A binder to this site on an isochorismatase from Clostridia faces a mixed chemical problem. Aromatic and aliphatic side chains, which favor burial, lie among lysines, an arginine and a glutamate, which are costly to strip of water without a polar partner. The designs compared here are variants of a 68-residue helical minibinder. All structures and effects on binding described below are computed, not measured.

Target sequence: MASKFRLHPVNTAFIVVDIQEKLMVTMDYREKIYKSHRILMALARQLNIPVIKCEQYPKGLGSTVPEVADLLPEEHFKLEKVSFSAFGQDLQNILQQINPQNIVITGTETHVCVFQTTRDLLEAGYNVHVARDGVCSRFKENYLSGLQLMENMGAVINNTETIAFDLLQRSDTPDFKVVSPIFK

Starting binder: GERVGATEQELLGMLAYLIYIHEDLVDSGKASEKELQEFRDLITDFFDDNLAEDPAGQEMFRRFLEAN

Predicted structure:
Amino acid sequence: MASKFRLHPVNTAFIVVDIQEKLMVTMDYREKIYKSHRILMALARQLNIPVIKCEQYPKGLGSTVPEVADLLPEEHFKLEKVSFSAFGQDLQNILQQINPQNIVITGTETHVCVFQTTRDLLEAGYNVHVARDGVCSRFKENYLSGLQLMENMGAVINNTETIAFDLLQRSDTPDFKVVSPIFK
Amino acid sequence: GERVGATEQELLGMLAYLIYIHEDLVDSGKASEKELQEFRDLITDFFDDNLAEDPAGQEMFRRFLEAN
């Protein structure tokens, strides 16, 4: 049985949930998750890890903020939703195309869309890693509750640097040399 | 037309969430009047696009208008 605690570039996809203009103005901790995405998107570009960008009602809430959108791999998947969970038919179709075993999830809010999406992904049989420094909520208590619930459901509560080193495996590779300067 | 993945309950939940965010922006004092009006406009657009014929949505939106 493959360990749910081990990530590999070839079987991993990143899902970026609802990091949108009108939502991020309410997030006091938004700069922390922007730093997380600088690293994660560099990994995705270097290691050819598929990225799925989710947007909730972008007509009203705006697009994914430039601090993240400008860093996405040139080729990435996009979906729009009005449900809290991103796990609708569009996401299911994208995941069937990618066929990952492991998903790294980031975005907002930790206890709403991230939580409900993670719950649906786990129920569908995916292993889910939550980058705790790549998610946020408007209120700290809800952020902490969301992390605890997702851990109790069987998600791996991870962080960006741990994910990065897990995917890179070794410090003496070309990939590590390209990505590691971004960690600081 | 045909709706895949968006139920009445999901749409009502989204409307309620948008109203909740608006209340938070008002209470916190972090948003300008222009930003608050823009957010009220997006709530109106969401209601018109998705829930204009829904009795529960109509009631929720009516309460929102009376408060704002």

Initially, the binder's first helix lies against target Gln56, Tyr57, Leu61 and Val82 to Phe84, and reaches Glu109 and Arg138. Its second helix meets target Lys22, Tyr57, Gly60 and Leu61. Each candidate is made from and compared with the best design so far, called the reference.

Incorporating Leu11Asn/Leu18Arg is predicted to reduce affinity sharply. In the reference, these first-helix leucines cover target Val82 and the Tyr57/Leu61 pair, respectively. The candidate cannot be placed reliably, but polar groups would plausibly suit those nonpolar surfaces poorly.

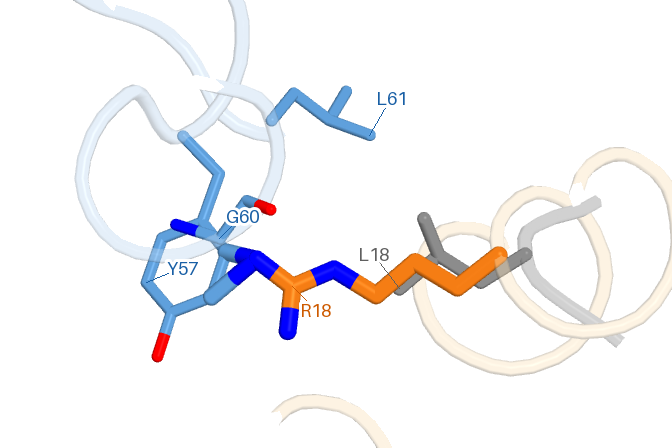
Leu18Arg is shown near target Tyr57, Gly60 and Leu61, with the old side chain gray, the new one orange and target residues blue. The close-ups each come from a single predicted structure, whose polar contacts are dashed; only those that persist from model to model count as bonds in the text.

For Glu38Leu/Phe46Ile/Asp49Ala, the computed verdict is destabilizing for binding. On the second helix, Glu38 pairs with target Lys22, Phe46 rests on target Tyr57, and Asp49 only grazes the surface. No dependable model of the new complex emerges, although leucine clearly cannot retain the salt bridge.

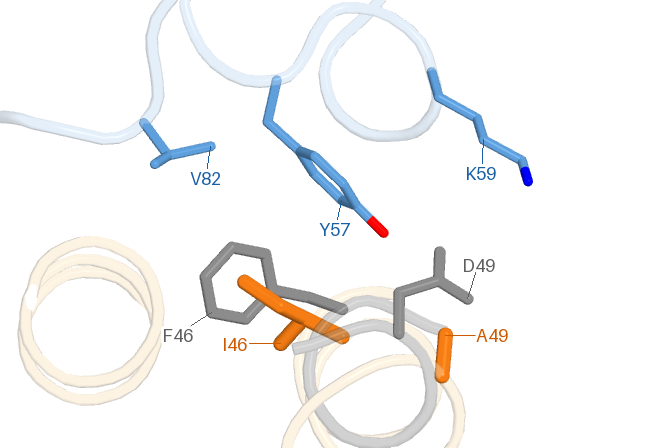
Phe46Ile and Asp49Ala are shown with target Tyr57, Lys59 and Val82.

The Met14Gln/Tyr17Ala/Glu38Arg candidate's predicted engagement with the target fades markedly. Met14 ordinarily contacts target Gln56 and Tyr57, while Tyr17 meets target Phe84 and hydrogen-bonds to Glu109. The new arrangement is uncertain; losing the phenol and bringing a positive charge toward target Lys22 could both contribute.

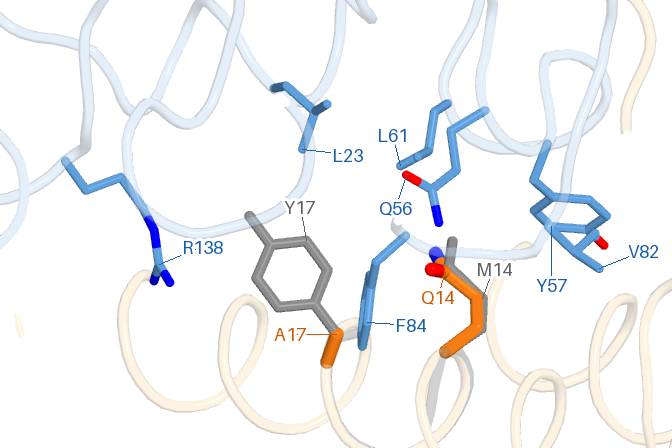
Met14Gln and Tyr17Ala are overlaid on the reference pose near target Gln56, Tyr57 and Phe84.

For Asp24Leu/Phe46Gln, computed binding goes down steeply. The changes remove the carboxylate paired with target Arg138 and the ring lying against target Tyr57. Either loss might be responsible, and the candidate's own contacts remain unresolved.

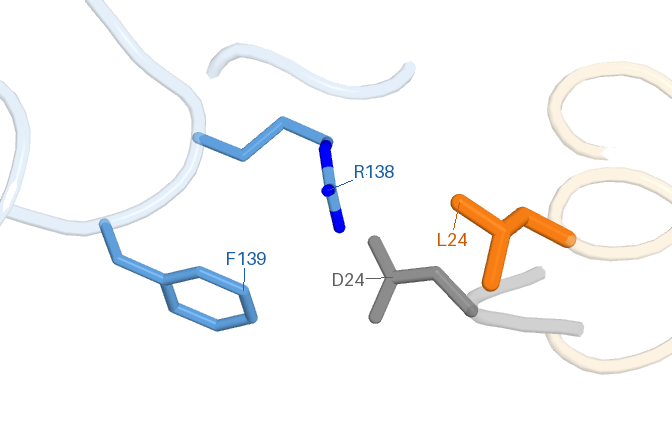
Asp24Leu is shown beside target Arg138 and Phe139.

Asp45Ser is expected to leave the binder about as able to bind as before. The second-helix aspartate merely brushes target Tyr57, and the serine brushes target Lys59, suggesting a peripheral position. The starting design remains the reference.

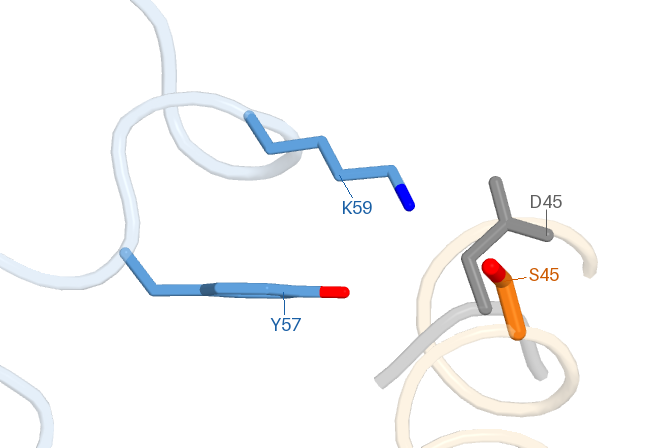
Asp45Ser is shown with target Tyr57 and Lys59.

With Glu35Leu, the modelled binder appears to hold the target far more tightly. The second-helix glutamate has no steady partner, whereas leucine settles against target Val25, probably shielding a nonpolar patch from water. Binder Glu38 also gains packing against target Lys22, although binder Lys30 loses its salt bridge to target Asp28 and binder Phe39 leaves target Leu61. This candidate becomes the reference.

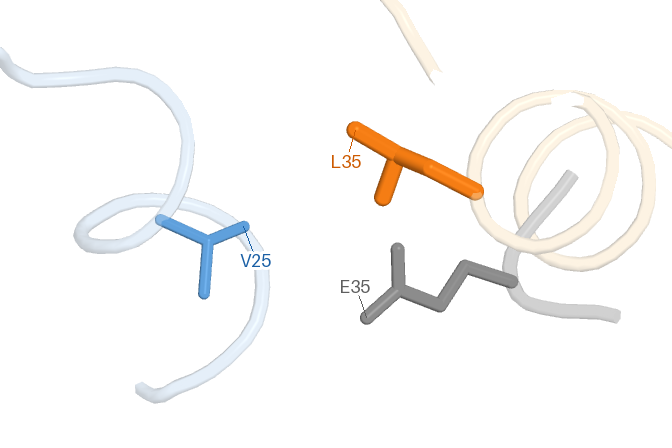
Glu35Leu is shown beside target Val25.

Incorporating Ile21Tyr/Asp24Trp/Glu38Trp is predicted to lower affinity greatly. In the reference, Ile21 lies against target Arg138, Asp24 pairs with that arginine and touches target Phe139, and Glu38 pairs with target Lys22. The bulky aromatics eliminate both charge pairs and may crowd the interface, though their placement is uncertain.

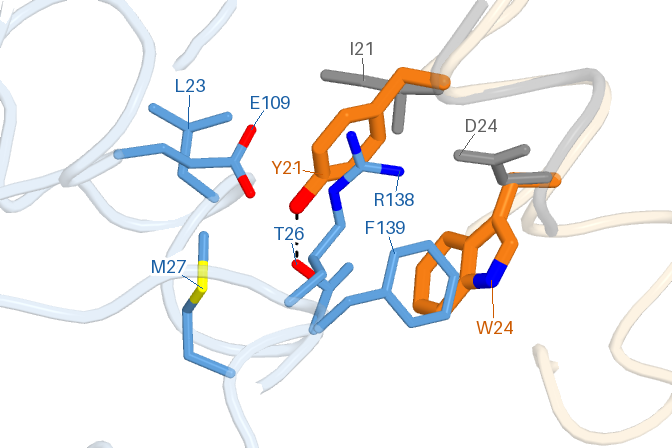
Ile21Tyr and Asp24Trp are shown near target Thr26, Glu109, Arg138 and Phe139.

Met14Leu/Leu25Lys/Asp49Phe is computed to be strongly destabilizing for binding. The candidate yields no trustworthy geometry. It puts a branched side chain where Met14 meets target Gln56 and Tyr57, adds charge where Leu25 covers target Thr26, and removes the salt bridge that Asp49 now makes with target Lys59.

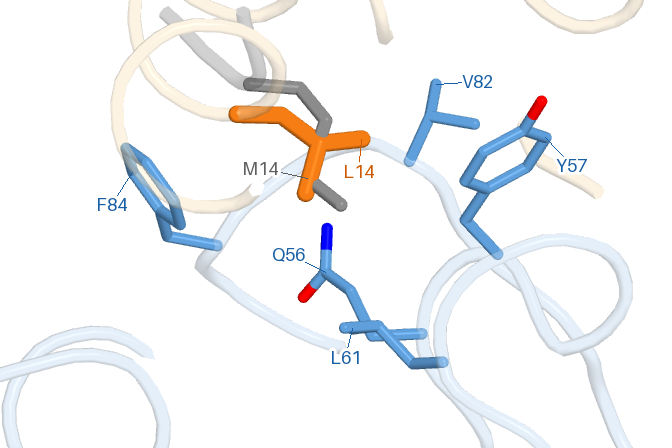
Met14Leu is shown near target Gln56, Tyr57 and Leu61.

The Phe39Tyr/Leu42Ile candidate's predicted engagement intensifies. On the second helix, Tyr39 keeps the phenylalanine's contact with target Lys22, reaches Leu61 and hydrogen-bonds to the Lys22 backbone, presumably through its added hydroxyl. Ile42 retains the contact with target Gly60 and adds Lys22 and Tyr57, while binder Glu38 loses its packing against Lys22. The two changes cannot be credited separately, and both are carried forward.

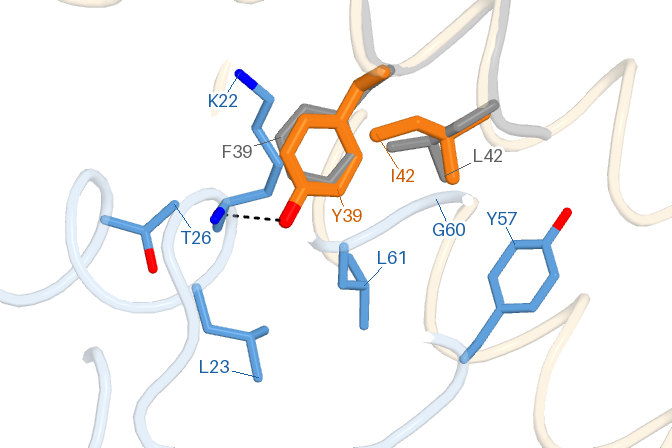
Phe39Tyr and Leu42Ile are shown with target Lys22, Tyr57, Gly60 and Leu61.

For Arg3Val/Tyr20Asp/Glu38Asp, computed binding goes up. In the binder's N-terminal loop, Val3 lies against target Tyr57 and Val82, where arginine has no lasting contact. Asp20 exchanges aromatic packing on target Arg138 for a salt bridge, and the shorter Asp38 keeps its bridge to target Lys22 while also packing against it. Together these gains seem to outweigh the departure of binder Ile42 from target Tyr57, and all three changes enter the reference.

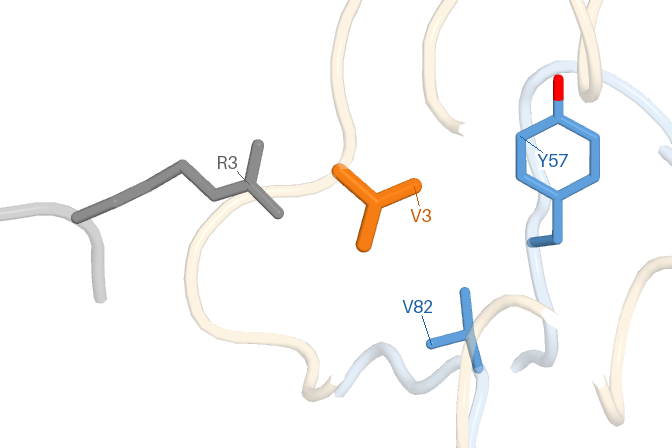
Arg3Val is shown near target Tyr57 and Val82, with the earlier binder overlaid on the new pose.

Leu35Phe/Ile42Tyr/Phe46Ile is expected to leave the binder much less able to bind. The three positions keep their respective target partners, Val25, Gly60 and Tyr57, but both new rings also press on target Lys22. That lysine loses its salt bridge and packing with binder Asp38 and its backbone hydrogen bond with binder Tyr39, suggesting that added bulk displaces more useful polar interactions.

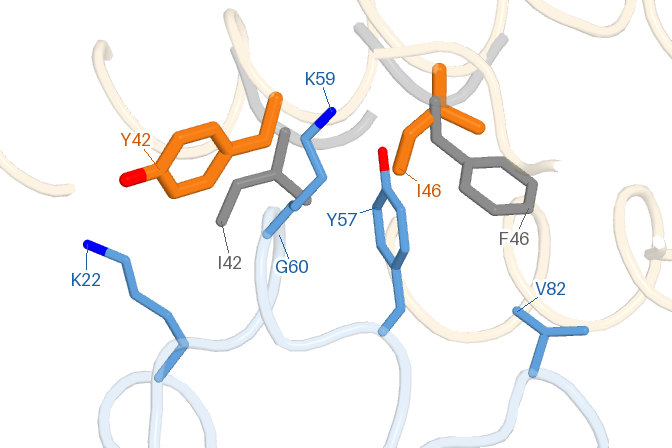
Ile42Tyr and Phe46Ile are shown with target Lys22, Tyr57 and Gly60.

With Val3Gln/Tyr17Val, the modelled binder appears to hold the target far less tightly. Gln3 gives up the contacts with target Tyr57 and Val82. Val17 still touches target Phe84 but has no hydroxyl to offer Glu109, and valine is generally a poor helix former. Either change could account for the decline.

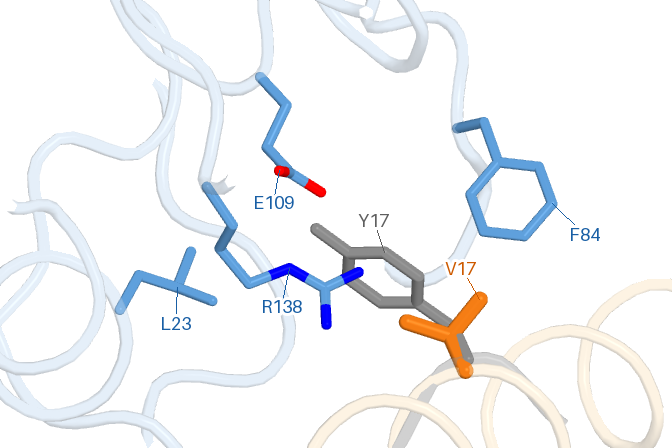
Tyr17Val is shown with target Leu23, Phe84, Glu109 and Arg138.

Incorporating Tyr17Trp/Ile42Val/Phe46His is predicted to reduce affinity severely. Tryptophan replaces the phenol bonded to target Glu109, valine shortens the side chain over target Gly60, and histidine offers target Tyr57 a more polar ring. Without a reliable bound structure, these remain only possible causes.

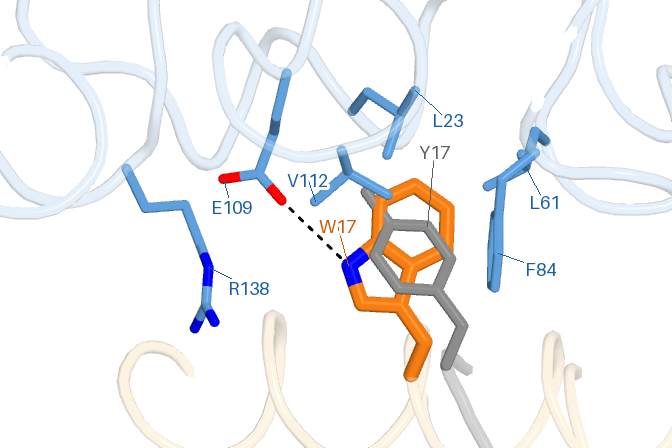
Tyr17Trp is shown near target Phe84, Glu109 and Val112.

For Glu2Pro/Met14Phe/Leu18Ile, the computed verdict is stabilizing for binding. Phe14 meets the same target residues as methionine, namely Gln56, Tyr57 and Leu61. Ile18 largely withdraws from target Leu61, and binder position 2 has no steady contact in either form. The contacts do not explain the gain, though a rigid ring may fill the space better. All three changes are carried forward.

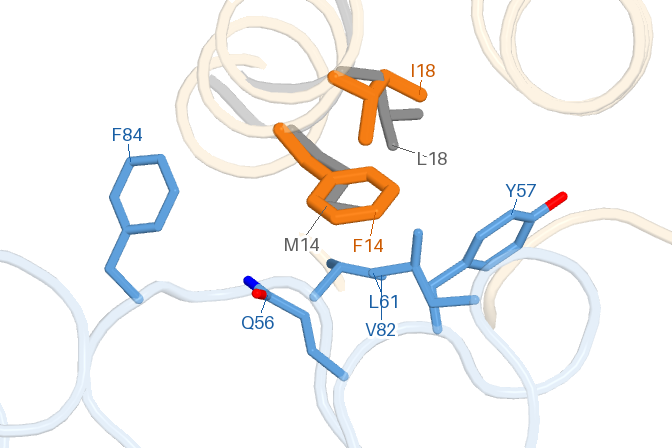
Met14Phe and Leu18Ile are shown near target Gln56, Tyr57 and Leu61.

The Glu23Ser/Tyr39Trp candidate's predicted engagement fades sharply. Binder position 23 has no steady partner before or after, which points to Trp39 as the likelier cause: it still touches target Lys22 but loses the backbone hydrogen bond and the Leu61 contact. The whole binder shifts, detaching its Val3 and Glu10 from their partners while bringing its Leu11 onto target Tyr57 and Val82 and its Phe14 onto target Phe84.

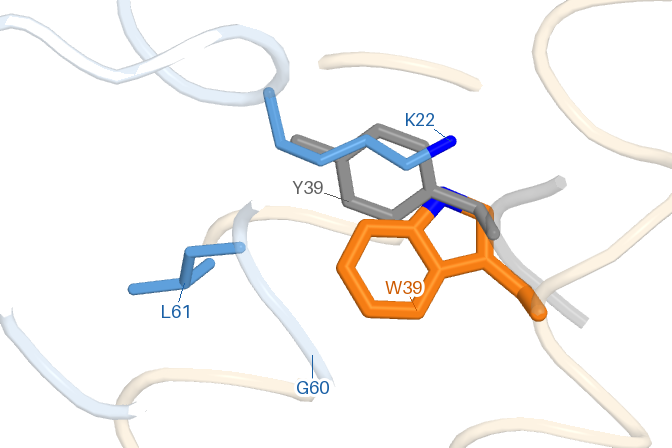
Tyr39Trp is shown with target Lys22, Gly60 and Leu61, with the earlier binder overlaid on the new pose.

For Gly1Trp/Phe14Asn/Asp49His, computed binding goes down. Asn14 hydrogen-bonds to target Gln56 and touches Val82, but surrenders the ring's packing against Tyr57 and Leu61. His49 loses the salt bridge to target Lys59, which binder position 1 only skims in either form. The new hydrogen bond apparently cannot repay these losses.

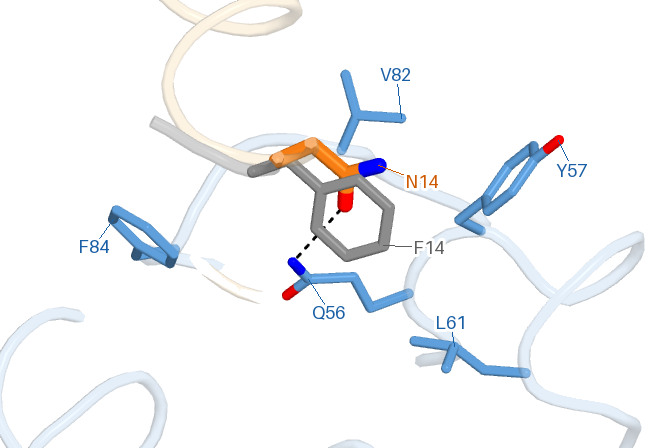
Phe14Asn is shown near target Gln56, Tyr57, Leu61 and Val82.

The best design overall therefore carries Glu2Pro/Arg3Val/Met14Phe/Leu18Ile/Tyr20Asp/Glu35Leu/Glu38Asp/Phe39Tyr/Leu42Ile. Its interface is modelled with confidence, and it is predicted to bind far better than the starting design.

Final binder: GPVVGATEQELLGFLAYIIDIHEDLVDSGKASEKLLQDYRDIITDFFDDNLAEDPAGQEMFRRFLEAN

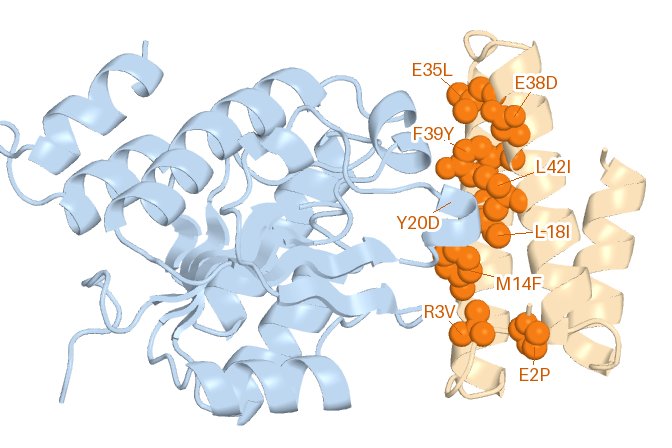
The final complex is shown with the target pale blue, the binder pale orange and side chains that differ from the start as orange spheres.

The predictions favor a binder that covers the target's nonpolar patches with side chains of fitting size. The clearest case, isolated by a single change, is binder Leu35 on target Val25. Binder Val3, Phe14 and Phe46 surround target Tyr57, while binder Leu25 and Ile42 cover target Thr26 and Gly60. Tyrosine is favored at binder positions 17 and 39, where it combines packing with a hydrogen bond, to target Glu109 and the Lys22 backbone respectively. The target's positive charges call for carboxylates: binder Asp20 and Asp24 for Arg138, Asp38 for Lys22, and Asp49 for Lys59.

The cautions are less certain, because they rest on combined changes. The predictions disfavor polar replacements at binder positions 3, 14, 18 and 46, removal of the salt-bridging acids, exchange of either tyrosine for tryptophan, small side chains at position 17, and additional rings crowded around target Lys22.